Side-chain recognition between an antibody Fv and tRNA 2-thiouridine synthesizing protein A

The target was bacterial tRNA 2-thiouridine synthesizing protein A, with the sequence: MKHFLDITRETCPMTFVKVKLKLAQINKGEQLEVLLNEGEPLENVPRSCEEQGFKVLSNEPTDEEGKHMLVIEK

The starting Fv, numbered sequentially along each chain, was: VH: EVQLQQSGPELVKPGASVKISCKASGYISKYPYMNWVKQSPEKSLEWIGEMLLEYEYITYNQNFKAKATLTVDQSSSTAYMQLKSLTSEDSAVYYCARMVLRRVGGHYYTMDVWGTGTTVTVSS VL: DIQMTQSPASLSASVGATVTITCRTSENINNKLAWYQQRQGKSPQLLVYAADKLEDGVPSRFSGSGSGTQYSLKINSLQSEDVARYYCQHSYRFPDTFGGGTQLEIK

In silico complex, binder last:
């Protein structure tokens, strides 16, 4: 099952806080797609996910400039 | 065909609480986001907060964190907003509104369906 | 918070006229702007999203334009049913904010 969260309207520190809360609400083995801005979120969110033991499956630019789609497995 | 039906007008005393309902046509879990907006008697609009309905995740306007509580009952397809410790400054029309993400060369959020509105009058 | 400065606060024009309402933002919102119409006693209704995209069912005499920090709603061939209050709103980052509104009347 794939889940989606857009954090592009958030600013630090709520970016990872929302991602972590969302990962807590889904089941092990499920995936979360996260739309995020380049800059601090792109540097910190994937690293923080790996530090918490979640697997980053992909991290790709989108068709909207300055935005990436991150896929995380719980 | 999408409709948001809100509960009727409330006349309440200062210090009381009120809970406003917003019933969605169809399954509310198919709505991506539910927003709440205050319209003052002077007609200004203030955004209160947003719930991401699938996961019940809430983002509040800081000005309303101590005033409003957003909830949803998935089984009845009804969103709720509770307002507490009411004062005359809370007298307003309150709207729920569905917000959708449109992907048209970018990511654009819009309140495309608004509820019928609930007038709250706090007696002074 | 992003400040939305809408002007004019009120305007009066004849049927058939062309009117323009402006919305200035305190920072670049990358076209993440919507326009709403609210007729007296009714709920707001979406007119324009993404700054310049017309919502389905909205008459083509309405149009949106702008970019960056300056946006406009234009109404050509003004009709009597266009008497309403108009608002701009951004959804660029939390919290969302609205312009102060523009009351449009027919003279």
């Amino acid at each position: 099952m794939k889940h989606f969260l857009d954090i592009t309207r958030e600013t630090c520190p709520m970016t990872f806080v929302k991602v972590k809360l969302k990962l807590a609400q889904i089941n092990k083995g499920e995936q979360l797609e996260v739309l995020l801005n380049e800059g601090e979120p792109l540097e910190n969110v994937p690293r923080s996910c790996e530090e918490q033991g979640f697997k980053v499956l992909s991290n790709e630019p989108t068709d909207e400039e300055g935005k990436h789609m991150l896929v995380i497995e719980k | 065909e999408v409709q948001l039906q809100q509960s009727g007008p409330e006349l309440v005393k200062p210090g009381a609480s009120v809970k406003i309902s917003c019933k969605a046509s169809g399954y509310i879990s198919k709505y991506p986001y539910m927003n709440w907006v205050k319209q003052s008697p002077e007609k200004s609009l203030e955004w209160i907060g947003e719930m991401l309905l699938e996961y019940e995740y809430i983002t509040y306007n800081q000005n309303f964190k101590a005033k409003a509580t957003l909830t949803v009952d998935q089984s009845s397809s009804t969103a709720y907003m509770q307002l507490k410790s009411l004062t005359s400054e809370d007298s307003a029309v309150y709207y729920c509104a569905r917000m959708v993400l449109r992907r048209v060369g970018g990511h654009y959020y819009t309140m495309d369906v608004w509820g019928t509105g609930t007038t709250v009058t706090v007696s002074s | 918070d992003i400040q939305m400065t809408q002007s004019p606060a009120s305007l009066s024009a004849s049927v058939g006229a062309t009117v323009t309402i402006t919305c200035r933002t305190s920072e670049n919102i990358n076209n993440k702007l919507a326009w709403y119409q609210q007729r007296q006693g009714k709920s707001p209704q979406l007119l324009v999203y993404a700054a310049d995209k017309l919502e389905d069912g909205v008459p083509s005499r309405f149009s949106g334009s702008g970019s960056g920090t300056q946006y406009s709603l234009k109404i050509n061939s003004l009709q009597s049913e266009d008497v309403a209050r108009y608002y701009c709103q951004h959804s660029y980052r939390f919290p969302d904010t609205f312009g102060g509104g523009t009351q449009l009347e027919i003279k």

The target's site joined helical residues (Lys18, Lys22, Gln25), strand residues (His3, Phe4, Asp6, Leu35, Lys67, Met69) and loops spanning Thr8 to Thr11 and Thr62 to Glu64. Target Arg9 formed a salt bridge with VH Glu50 and lay against VH Tyr109, VL Arg93 and VL Phe94. CDR-H2 faced the helical residues, while CDR-H3 reached Phe4, Leu35 and Glu64. All structures and binding effects described here were computed, not observed.

What histidine in place of VH Thr59 did was reduce predicted binding. The threonine, in CDR-H2, had hydrogen-bonded to target Lys18, and the mutant had no reliable pose. A bulkier ring may have fitted poorly beside the lysine. The starting Fv remained the working design.

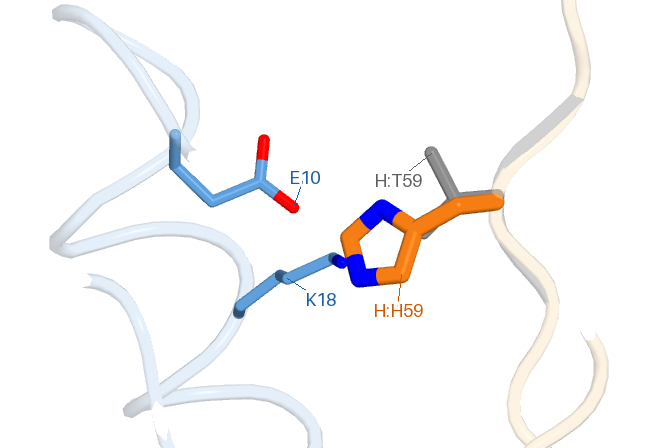
Histidine (orange) in place of VH Thr59 (gray), overlaid on the earlier pose, with target Glu10 and Lys18 (blue). Here and below, any dashes link polar atoms that lie close in one sampled model; the discussion ignores those that don't recur across predictions.

Tyrosine in place of VH Glu50, serine in place of VH Arg103 and arginine in place of VL Lys32 made what was likely a poorer binder, and were dropped. Glu50 and Lys32 had paired with target Arg9 and Glu64 respectively, while Arg103 only grazed Phe4. The mutant could not be placed with confidence. Losing the charge opposite Arg9 was a plausible, unisolated cause.

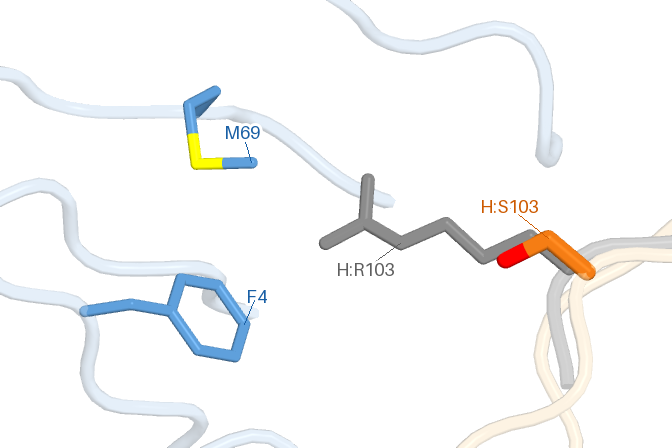
Serine in place of VH Arg103, overlaid on the earlier pose, with target Phe4 and Met69.

With tyrosine in place of VH His107, the modelled association improved. This CDR-H3 histidine had rested on target Leu35 and hydrogen-bonded to Glu64 through both backbone and side chain. Tyrosine kept the backbone bond and lay against Leu35, Thr62 and Glu64, suggesting that broader packing outweighed the lost side-chain bond. VL Asn30 gained a hydrogen bond to Glu64, and VH Thr59 lost its bond to Lys18. This became the working design.

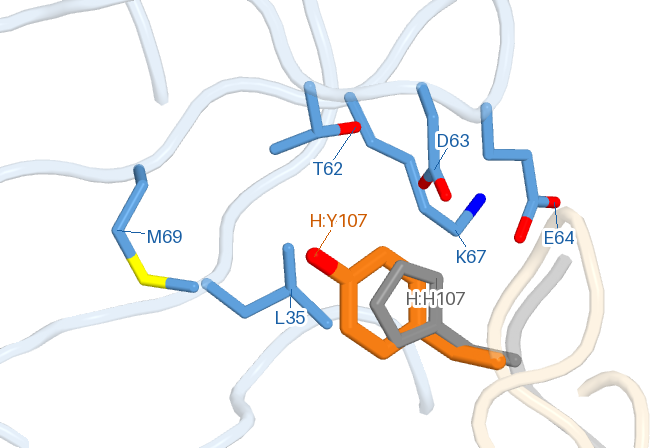
Tyrosine in place of VH His107, with target Leu35, Thr62, Glu64 and their neighbours.

The mutant with histidine in place of VH Leu101 and serine in place of VL Tyr92 showed a sharp fall in predicted affinity and was set aside. Leu101 had made a nonpolar contact with target Phe4, whereas Tyr92 merely brushed Thr8 and Arg9. No dependable pose emerged. A polar imidazole may have suited Phe4 less well, though either substitution could have been responsible.

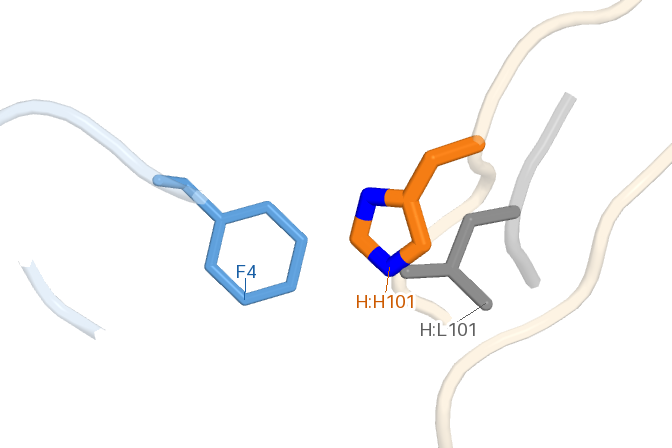
Histidine in place of VH Leu101, with target Phe4.

When VH received tryptophan in place of Glu50, serine in place of Tyr55 and tyrosine in place of Met99, binding was expected to weaken greatly. Tyr55 had hydrogen-bonded to target His3 and Lys22 and leaned on Lys22 and Gln25. Glu50 and, marginally, Met99 had contacted Arg9, so larger, uncharged rings there may have crowded the arginine while removing its countercharge. The pose was uncertain, and the working design stood.

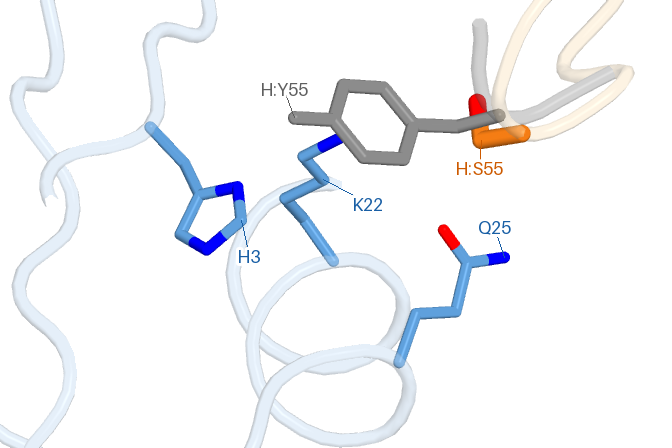
Serine in place of VH Tyr55, with target His3, Lys22 and Gln25.

What aspartate in place of VH Tyr55 did was raise predicted binding. The tyrosine's hydrogen bonds gave way to a salt bridge with target Lys22, and contact with Gln25 persisted. Neighbouring VH Glu54 also paired with Lys22. This lysine apparently favored carboxylates over an aromatic ring, and the mutant became the working design.

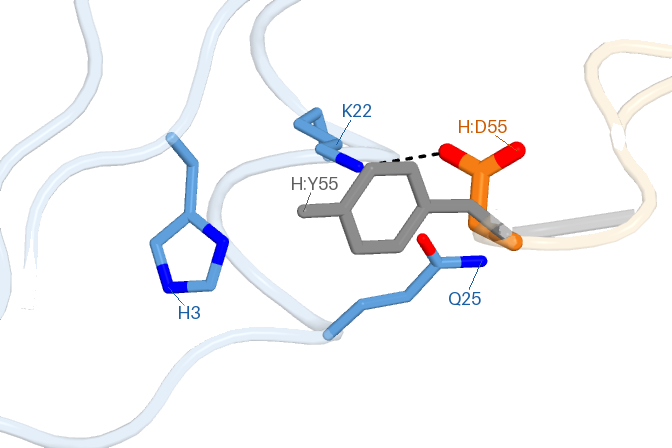
Aspartate in place of VH Tyr55, with target His3, Lys22 and Gln25.

Aspartate in place of VH Glu50, with leucine in place of VH Tyr107, gave a probably far poorer binder, which was not kept. Aspartate still bridged to target Arg9, and leucine retained the tyrosine's contacts while adding Lys67. Elsewhere contacts shifted: VH Glu54 lost its bridge to Lys22, and VH Leu101 left Phe4 as VH Tyr31 met it. Shorter side chains may have reseated the Fv, but the local contacts did not explain so large a decline.

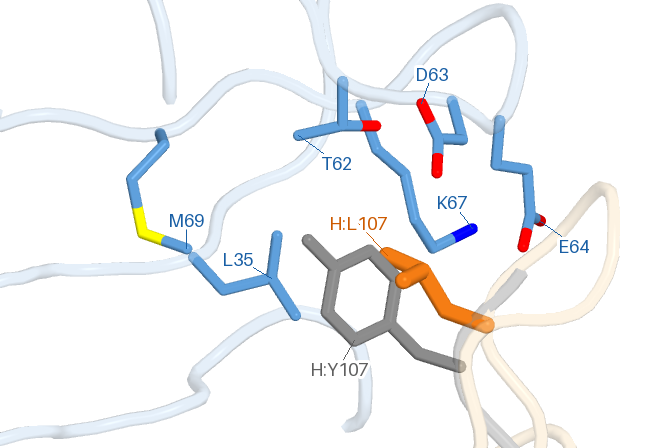
Leucine in place of VH Tyr107, with target Leu35, Thr62, Glu64, Lys67 and their neighbours.

With aspartate in place of VL Phe94, the computed association deteriorated severely. This CDR-L3 phenylalanine had covered target Arg9 and Glu10 and shared a backbone hydrogen bond with Arg9. The mutant lacked a credible pose and was discarded. Aspartate presumably sacrificed the ring's packing and brought negative charge too near Glu10.

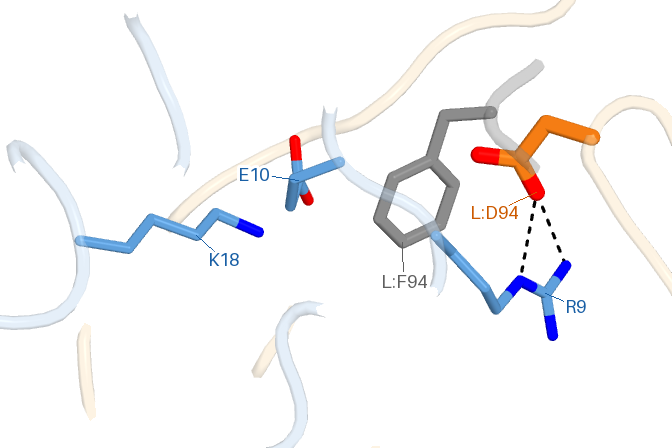
Aspartate in place of VL Phe94, with target Arg9, Glu10 and Lys18.

The mutant with aspartate in place of VH Gly105 and glycine in place of VL Ser91 registered lower predicted affinity and was dropped. Gly105 had skimmed target Asp63, but the aspartate found no stable partner. VL position 91 barely reached Arg9 before or after. Repulsion from the acidic loop or altered backbone flexibility was possible, though the contacts settled little.

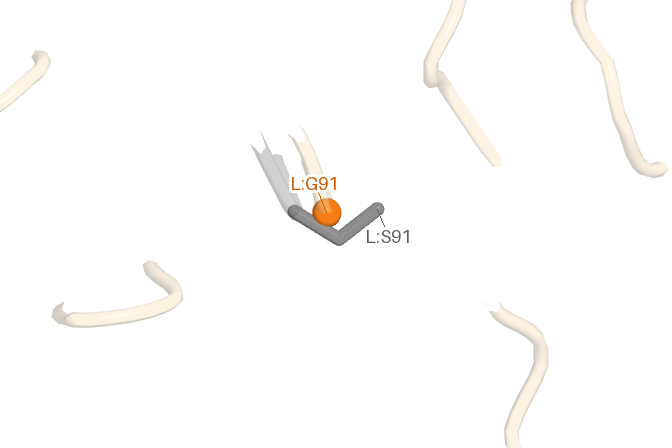
Glycine in place of VL Ser91, with no target residue close enough to be drawn.

When tyrosine was put in place of VH Asp55 and asparagine in place of VH Tyr107, binding was expected to weaken markedly. The Fv adopted a different pose. Tyr55 lay on target Phe4 and Met69, with no bridge to Lys22, while Asn107 abandoned the Leu35 patch for Asn37 and the Glu38 backbone. Removing both anchors together probably unseated the Fv. The working design was unchanged.

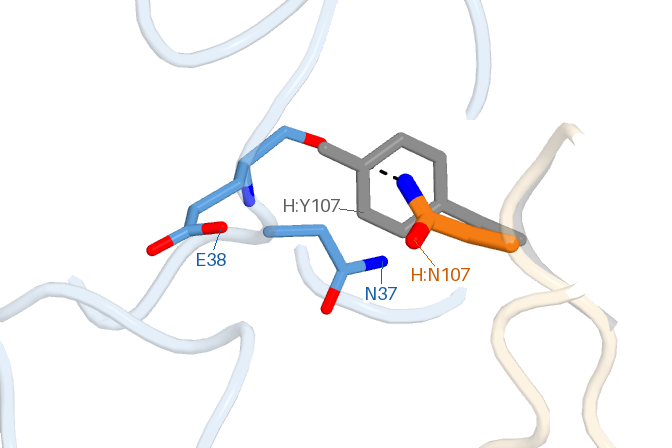
Asparagine in place of VH Tyr107, with the old binder overlaid on the new pose beside target Asn37 and Glu38.

What lysine in place of VL Arg93 did was leave predicted binding about where it was. Both side chains packed against target Arg9, suggesting that a long chain served here with or without a guanidinium group. Arginine was retained.

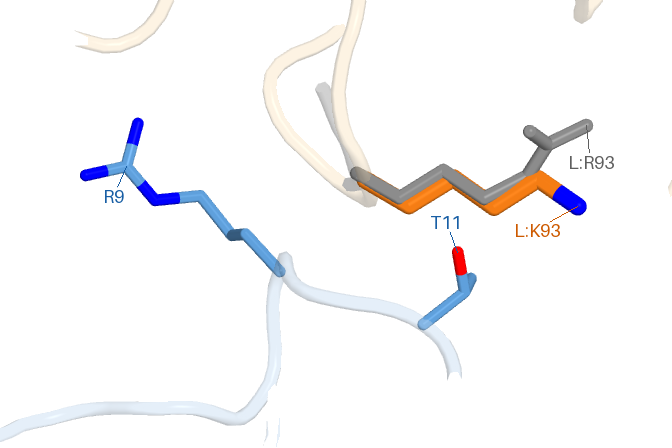
Lysine in place of VL Arg93, with target Arg9 and Thr11.

Alanine in place of VH Pro32, with asparagine in place of VH Tyr57, yielded a likely better binder, the next working design. Position 32, in CDR-H1, had no lasting target contact in either form. Asparagine gave up the tyrosine's packing on target Lys18 and Leu21, and VH Thr59 regained its hydrogen bond to Lys18. VH Leu101 lost contact with Phe4, and VH Tyr107 its packing on Glu64. The contacts did not readily account for the gain.

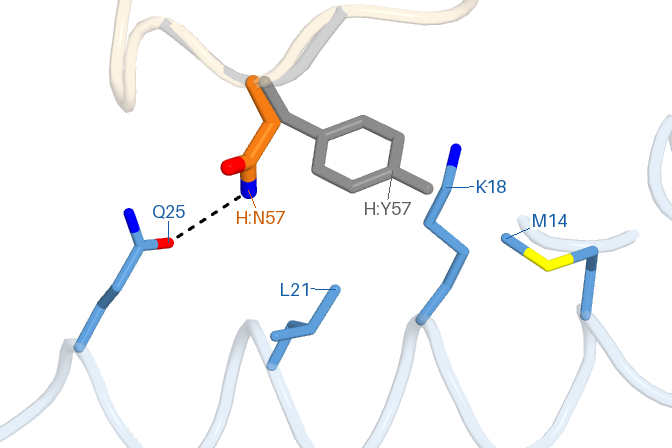
Asparagine in place of VH Tyr57, with target Met14, Lys18, Leu21 and Gln25.

With threonine in place of VH Asn57, valine in place of VH Gly106 and tryptophan in place of VL Phe94, the modelled association worsened greatly, and none was kept. Asn57 had stood clear of the target, Gly106 had grazed its Asp63 and Glu64, and Phe94 had covered its Arg9 and Glu10. No trustworthy pose resulted. Valine could have strained CDR-H3, or tryptophan overfilled the phenylalanine's space.

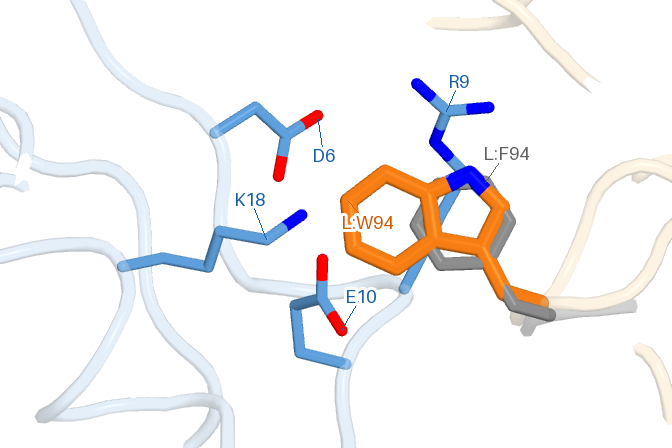
Tryptophan in place of VL Phe94, overlaid on the earlier pose, with target Asp6, Arg9, Glu10 and Lys18.

The mutant with isoleucine in place of VH Asn57, asparagine in place of VL Lys32 and lysine in place of VL Arg93 showed a steep drop in predicted affinity and was rejected. Isoleucine gained packing on target Lys18, Leu21, Lys22 and Gln25, and Lys93 stayed against Arg9, as it had when tried alone. However, target Glu64 lost both its salt bridge with Lys32 and its hydrogen bond with VL Asn30. Those losses were a reasonable suspect, although added bulk at VH position 57 could also have hurt.

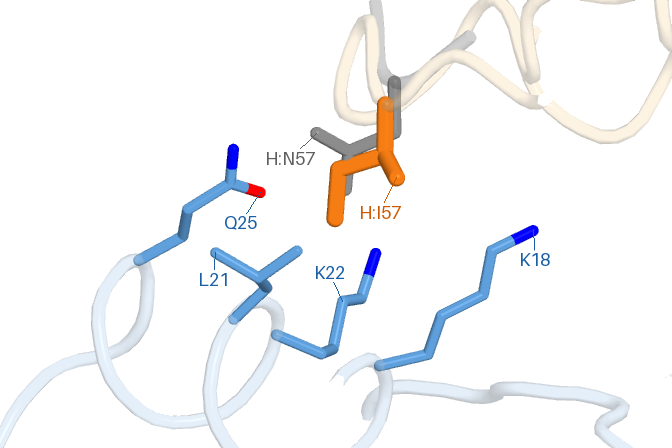
Isoleucine in place of VH Asn57, with target Lys18, Leu21, Lys22 and Gln25.

When isoleucine was put in place of VH Leu52, serine in place of VH Thr110 and isoleucine in place of VL Ser91, binding was expected to strengthen, and all were kept. Leu52 had scarcely touched target Lys22, and neither new VH residue held a contact. VL Ile91 packed against Arg9, which serine had hardly reached. VH Leu101 returned to Phe4 and VH Tyr107 added Met69, while VL Asn30 released Glu64. Fuller enclosure of Arg9 was a plausible contribution, though it was not isolated.

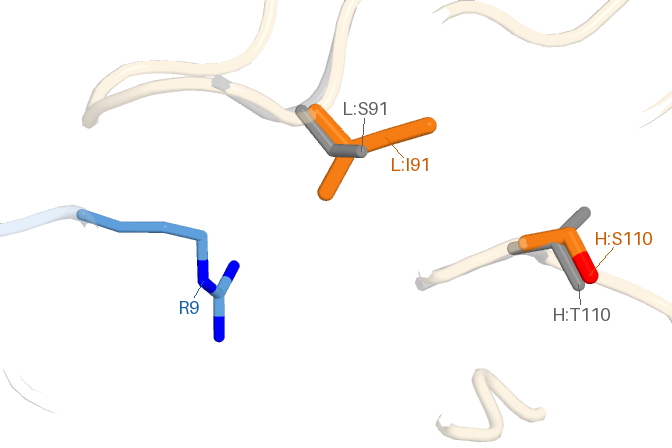
Isoleucine in place of VL Ser91 and serine in place of VH Thr110, with target Arg9.

This mutant was the best overall, with a confidently modelled interface and far better predicted binding than the start. It carried VH Ala32, Ile52, Asp55, Asn57, Tyr107 and Ser110, together with VL Ile91: VH: EVQLQQSGPELVKPGASVKISCKASGYISKYAYMNWVKQSPEKSLEWIGEMILEDENITYNQNFKAKATLTVDQSSSTAYMQLKSLTSEDSAVYYCARMVLRRVGGYYYSMDVWGTGTTVTVSS VL: DIQMTQSPASLSASVGATVTITCRTSENINNKLAWYQQRQGKSPQLLVYAADKLEDGVPSRFSGSGSGTQYSLKINSLQSEDVARYYCQHIYRFPDTFGGGTQLEIK

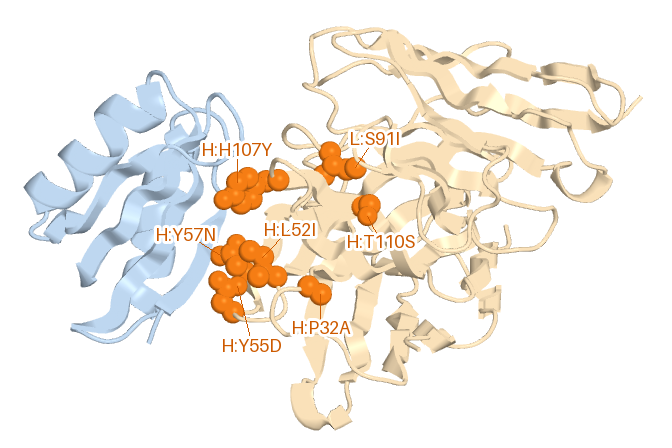
The final complex, with the target pale blue, the binder pale orange and side chains differing from the start as orange spheres.

The predictions favored enclosing target Arg9, with VH Glu50 as countercharge and VH Tyr109 (also hydrogen-bonded to Asp6), VL Ile91, VL Phe94 and a long side chain at VL position 93 as walls. They favored carboxylates at VH positions 54 and 55 for Lys22, a small hydroxyl residue at VH 59 for Lys18, leucine at VH 101 for Phe4, and tyrosine at VH 107 across Leu35, Thr62 and Met69. The target's acidic loop was met by positive charges, VH Arg103 at Asp63 and VL Lys32 at Glu64.

The clearest things to avoid were aspartate at VL 94 and histidine at VH 59. Replacing VH Glu50 or VL Lys32, shrinking VH Tyr107 and substituting the CDR-H3 glycines were also disfavored, but only in mutants that carried other substitutions.